Biochemist: The target is flagellar biosynthesis protein FliA, from Eubacteriales: MLPVWLLLMLNGLFVSLRLTGGEGSFPRPLKAEEERACLEAMAAGDPEARDRLIEHNLRLVAHIVKKYYTPNGDQDDLISIGTIGLIKGITTFKSDKQVRLATYASRCIENAILSQQTFYLSMWLIAPT

The starting nanobody, numbered sequentially along its chain, is: QVQLQESGGGLVQAGGSLRLSCAASGITVRKNVAAWYRQTPGKQRERIAIINGLGNTTYVDSVKGRFTISRDDAKNTMYLQMNSLIPEDTAVYYCNLANVFARPPLEFWGRGTQVTVSS

The two are predicted to dock like this:
């Protein structure tokens, strides 16, 4: 189950995307030194560091899920799926792999969306027989 | 503007091989469900191969083991490698991209390419 603060942030993301059509009101990405410090603190077990990493990467979720928007699609579902992908990306990131967090998290966000695509494809293949 | 352009069709003898290509512009192949269909005169268009955004593939039994769908994300192009062709494979082959997040799913089609397999 998602924590309450994340549900509130997701509601804000939904409203921002619907009203403004963009992600401009979300916190800007962390600077490289700030990101490194948060990653170290998260590895040491600080849940506030994890939450800060999530909060400061919500623009990345919005950016990626917009590539899948359709006029009749469920945008809120895509945002929720993408946020789950972000959380997985942040919590599984290994800084010693010489890849930036944003690059790795982007892959995780998109993989979450594409896994949901597999579910919808299965429903579509069954329905139009 | 979305465009899908098939190429690589033609005449081939039974037992031979062909590789079909479908170049896309205005739409990203990896972000969509990509498929090959074929149609013979008097029959409905048949979906024969699918590749999803994760790279997972599915085939109908009549082509499994002989046909391979793939894509090259850098070229935004999908392919159908057809081996061990038989005369029953003679058809017009269509590429298809589908956005399954839309309701109903939003599909884009190529113009088709003729494949003819002679005995």

Structural biologist: All structures and binding effects here are predictions, so experiments might show something different.

Biochemist: Should I expect the binder replacements N52D, V100Y and E107D to leave binding intact, or change it?

Structural biologist: Change it for the better, by prediction, so this design becomes the running best. In CDR3, Y100 keeps valine's contacts with target Y120 and W124, reaches L121 and makes a backbone hydrogen bond to Q117. In CDR2, D52 keeps the hydrogen bond to target T118 and adds packing there. Binder D107 lets go of target W124, and binder G53 loses its bond to target Q117. This design alone cannot apportion the credit.

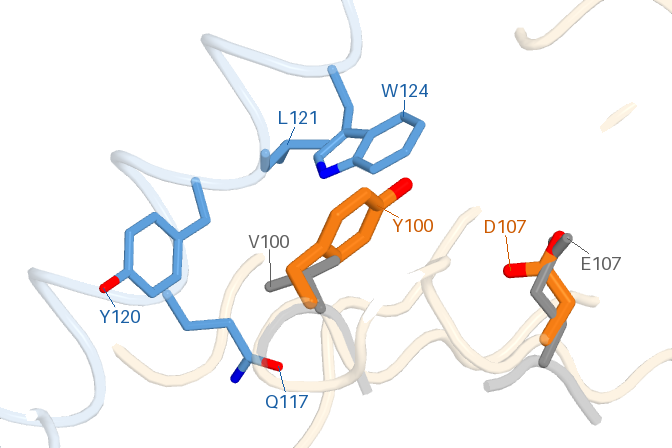
V100Y and E107D by target Q117, Y120, L121 and W124, with old side chains gray, new ones orange and target residues blue. The close-ups each come from a single predicted structure, whose polar contacts are dashed; a bond that most other predictions lack is treated as absent in the text.

Biochemist: If R30N, K31V and P105M were made, would you call the result a stronger or weaker binder?

Structural biologist: Much weaker, as modelled. In CDR1, R30 forms a salt bridge with target E110, while the shorter, neutral asparagine finds no lasting partner. Binder V31 and M105 keep their predecessors' contacts, so I suspect the lost charge pair, though it isn't tested alone.

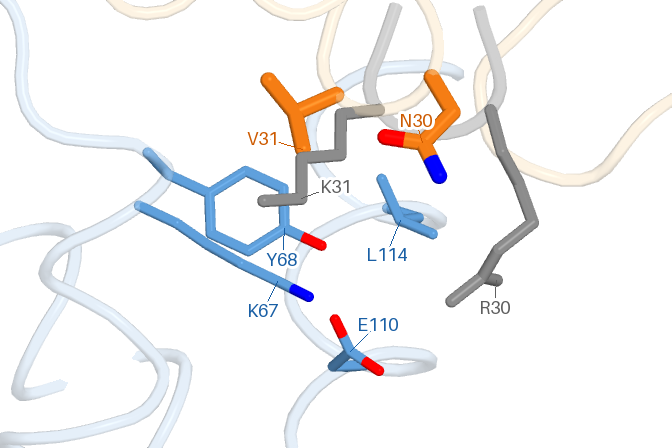
K31V and R30N near target K67, Y68, E110 and L114.

Biochemist: Does Y100V confer improved recognition of the target?

Structural biologist: No, predicted recognition worsens, so tyrosine stays. Valine loses target L121 and the backbone bond to Q117. Despite some gains elsewhere, CDR2 also loses packing against target T118 and N111. The larger ring may seat this binder better along the helix.

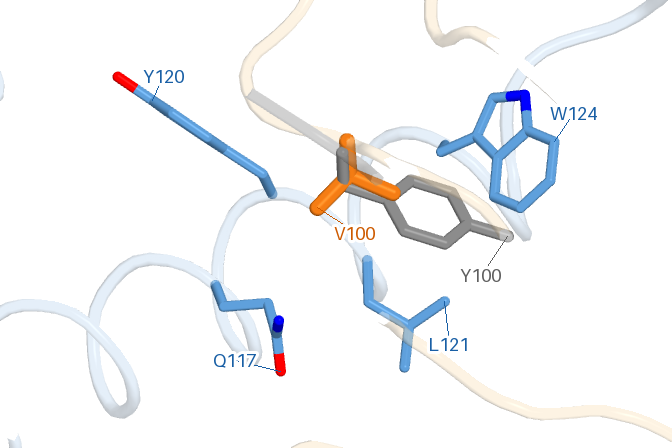
Y100V beside target Q117, Y120, L121 and W124.

Biochemist: Does combining K31F, Y100V and R103P strengthen the binder's hold?

Structural biologist: No, computed binding gets weaker. Binder F31 adds contact with target K67, and P103 only grazes target N72. V100 gives up target L121, W124 and the bond to Q117. Since Y100V is unfavorable alone here, I can't blame the other replacements.

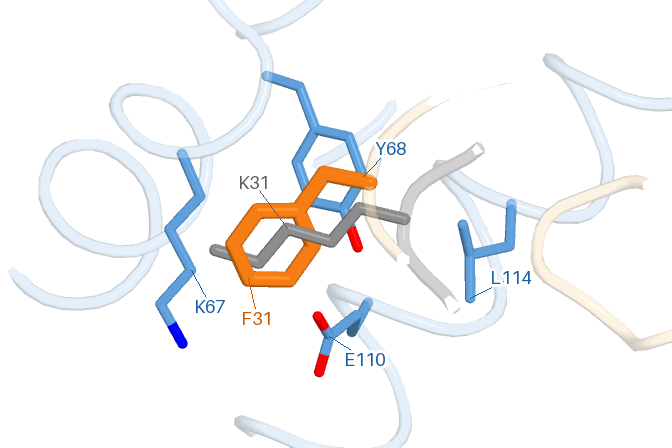
K31F with target K67, Y68, E110 and L114.

Biochemist: So if I introduce K31L, N32A and Y100V, does binding go down?

Structural biologist: Yes, it is predicted to drop. Binder L31 also reaches target K67, while position 32 skims target Q117 either way. V100 loses target Y120, L121 and the bond to Q117, again obscuring what the CDR1 replacements do.

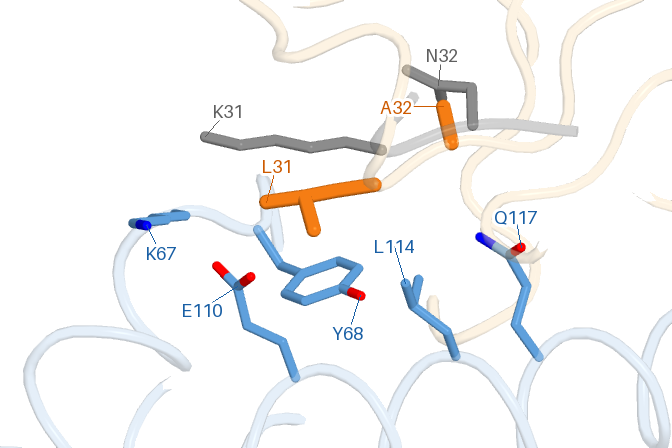
K31L and N32A near target K67, Y68 and Q117.

Biochemist: Should I expect K31H to leave binding intact, or change it?

Structural biologist: Expect a change for the better, and H31 joins the running best. It keeps lysine's packing against target Y68 and backbone bond to Q117, and adds K67. Binder N99 also meets target T70. A mostly neutral ring plausibly suits the target's neighboring lysine and tyrosine better than another positive charge.

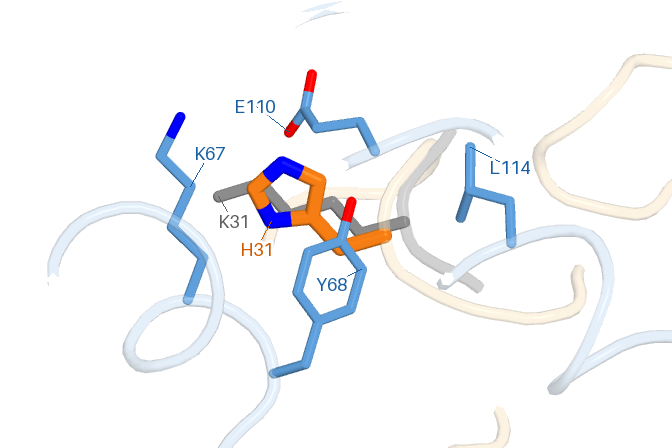
K31H beside target K67, Y68, E110 and L114.

Biochemist: If Y100V were made now, would the binder be stronger or weaker?

Structural biologist: Neither; the prediction is comparable, and Y100 stays. Valine loses target L121, W124 and the bond to Q117, but this time CDR2 keeps its packing. Tyrosine's advantage seems to depend on context, fading with H31 present.

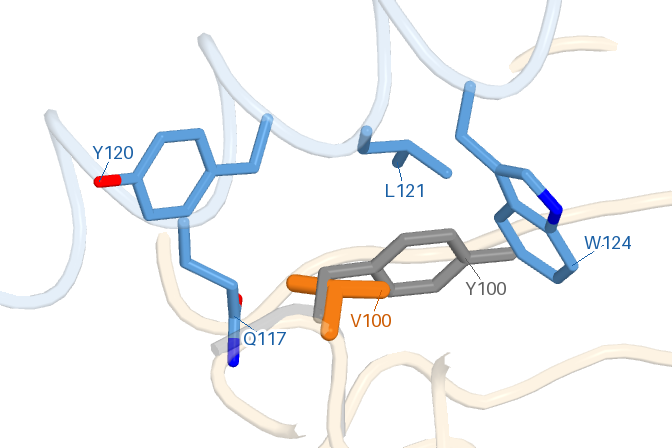
Y100V with target Q117, Y120, L121 and W124.

Biochemist: Does F101M improve recognition of the target?

Structural biologist: No, modelled recognition is essentially unaffected, so F101 remains. Methionine at this CDR3 position loses target I113 but keeps L78, Q116, Q117 and Y120. A flexible hydrophobic chain can apparently stand in for the ring.

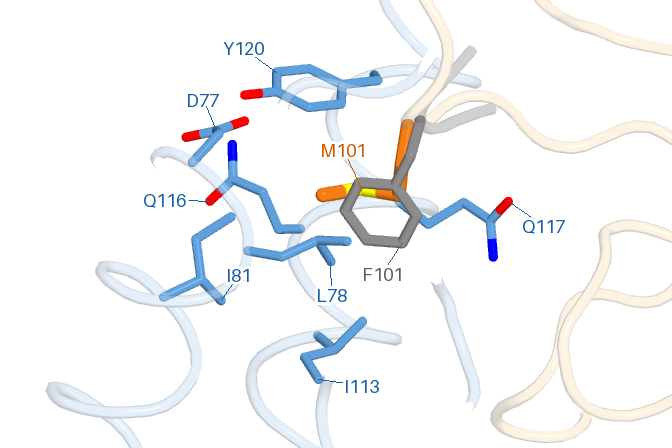
F101M among target L78, I113, Q116, Q117 and Y120.

Biochemist: Does G53P strengthen how the binder holds on?

Structural biologist: No, predicted binding gets far weaker. Binder G53 only brushes target L114, and the proline design cannot be placed reliably, so contacts offer no explanation. Proline may forbid a backbone shape that glycine allows in CDR2.

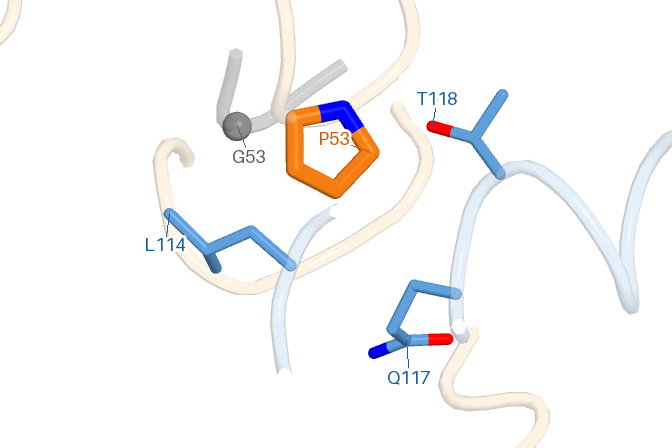
G53P near target L114, Q117 and T118.

Biochemist: So if I introduce A98N, N99I and R103F, does binding go down?

Structural biologist: Yes, it drops sharply in the prediction. Beforehand, binder A98 grazes target Q117, while N99 and R103 rest against target T70 and Y120, respectively. Afterwards there is no trustworthy bound arrangement, and I can't say which CDR3 replacement is responsible.

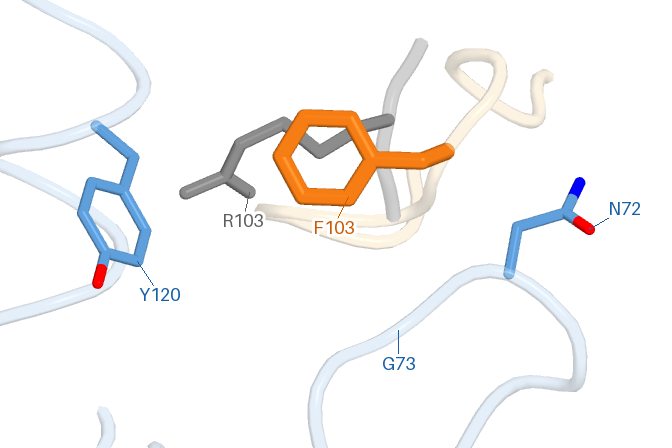
R103F, overlaid on the earlier design's pose, near target N72, G73 and Y120.

Biochemist: Should I expect D52H to leave binding intact, or change it?

Structural biologist: Expect a large change for the worse. Histidine keeps the bond and packing with target T118 and adds L121, while binder Y100 loses packing against target Q117. That hardly explains so large a fall; perhaps the ring's bulk or the lost negative charge matters.

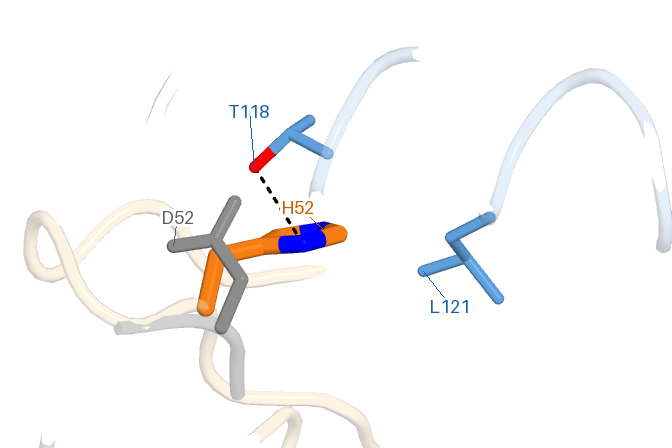
D52H beside target T118 and L121.

Biochemist: If A102Q were made, would you call the binder stronger or weaker?

Structural biologist: Stronger, as computed, and Q102 enters the running best. Alanine scarcely reaches the target loop at T70, N72 and G73. Glutamine lies against T70 and N72, hydrogen bonding to T70 and the N72 backbone. Its length and amide seem suited to this polar loop. Binder N99 also gains a bond to the backbone of target Y68.

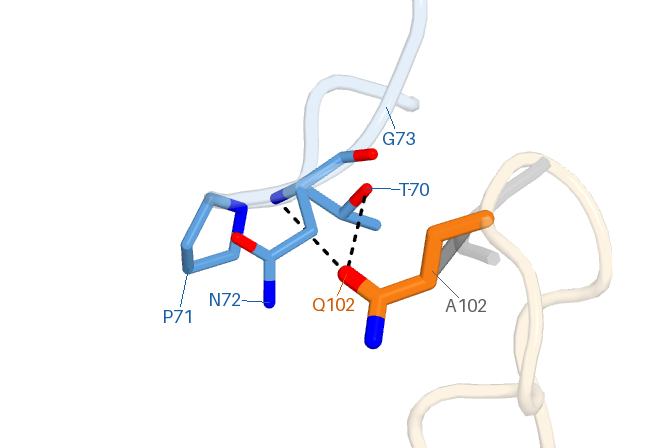
A102Q by target T70, P71, N72 and G73.

Biochemist: Do Y100P, Q102I and R103K confer improved recognition?

Structural biologist: No, predicted recognition worsens greatly, with no dependable placement of the binder. Proline removes the ring that covers the target helix, and isoleucine cannot make glutamine's side-chain hydrogen bonds. Binder R103, also replaced, by now lies against target W124 and bonds to T129 and the A127 backbone. Any of these replacements could contribute.

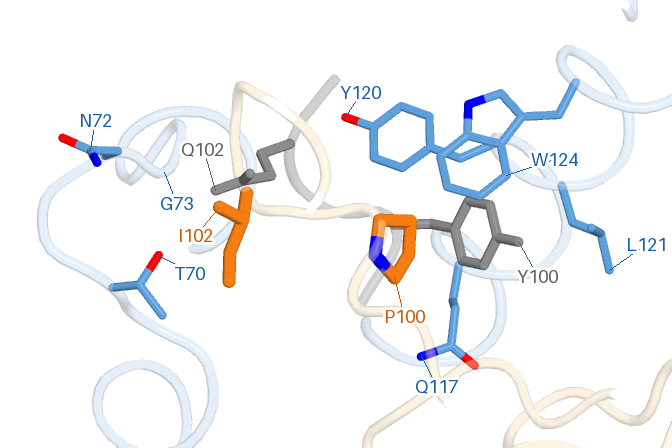
Y100P and Q102I with target T70, N72, Q117, Y120 and W124.

Biochemist: Does L54K strengthen the binder's hold?

Structural biologist: No, modelled binding gets weaker. In CDR2, leucine lies across target N111, L114 and S115. Lysine gains a hydrogen bond to S115 but loses N111, and binder Y100 disengages from target Q117. The new bond apparently cannot make up for the disturbed packing.

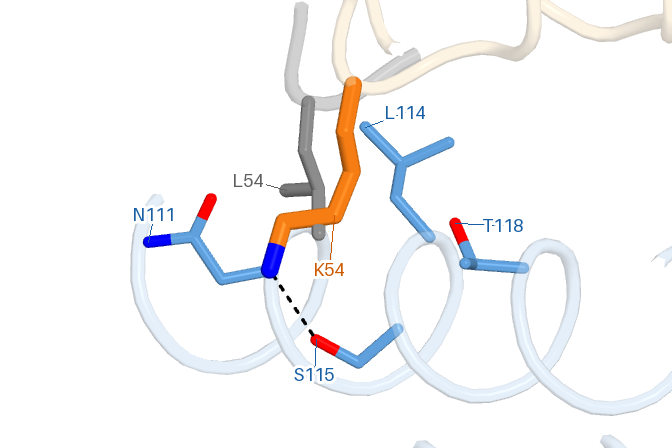
L54K beside target N111, L114, S115 and T118.

Biochemist: So if I introduce N56G, does binding go down?

Structural biologist: Yes, it is predicted to drop steeply. Neither residue touches the target consistently, so contacts don't explain it. Glycine might loosen CDR2.

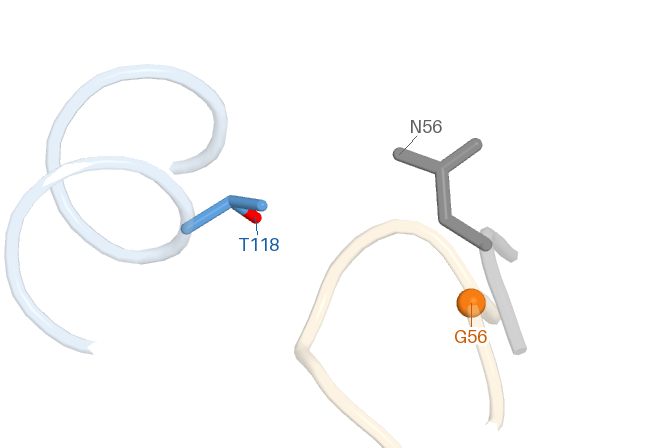
N56G with target T118.

Biochemist: Which design is best overall?

Structural biologist: The one carrying K31H, N52D, V100Y, A102Q and E107D. It is predicted to bind far better than the start, with a confidently modelled interface: QVQLQESGGGLVQAGGSLRLSCAASGITVRHNVAAWYRQTPGKQRERIAIIDGLGNTTYVDSVKGRFTISRDDAKNTMYLQMNSLIPEDTAVYYCNLANYFQRPPLDFWGRGTQVTVSS

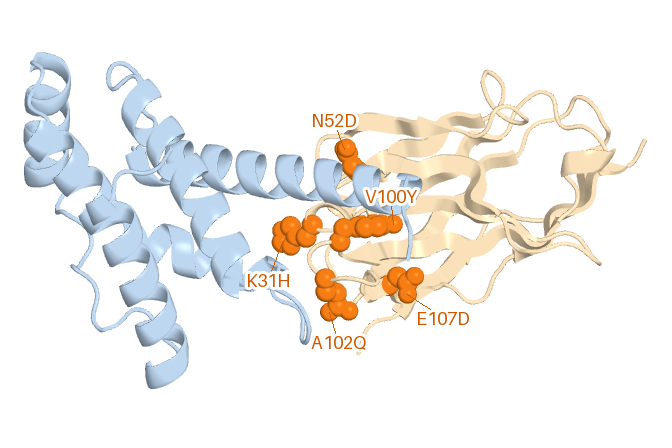
The final complex, with the target pale blue, the binder pale orange and side chains that differ from the start as orange spheres.

Biochemist: What does this target want from a binder?

Structural biologist: The predictions favor covering its helix from E110 to W124. On the binder, that means positive R30 opposite target E110, small polar D52 at target T118, and nonpolar packing from V33 and L54. Position 101 takes a large hydrophobic side chain, phenylalanine or methionine. Tyrosine suits position 100, though valine is comparable alongside H31. They also favor H31 against target K67 and Y68, and a long hydrogen-bonding side chain like Q102 at the target's T70–N72 loop.

They disfavor histidine at binder position 52, proline at 53, lysine at 54 and glycine at 56. Removing R30 or replacing several CDR3 residues together also looks risky, though that evidence comes only from combined replacements.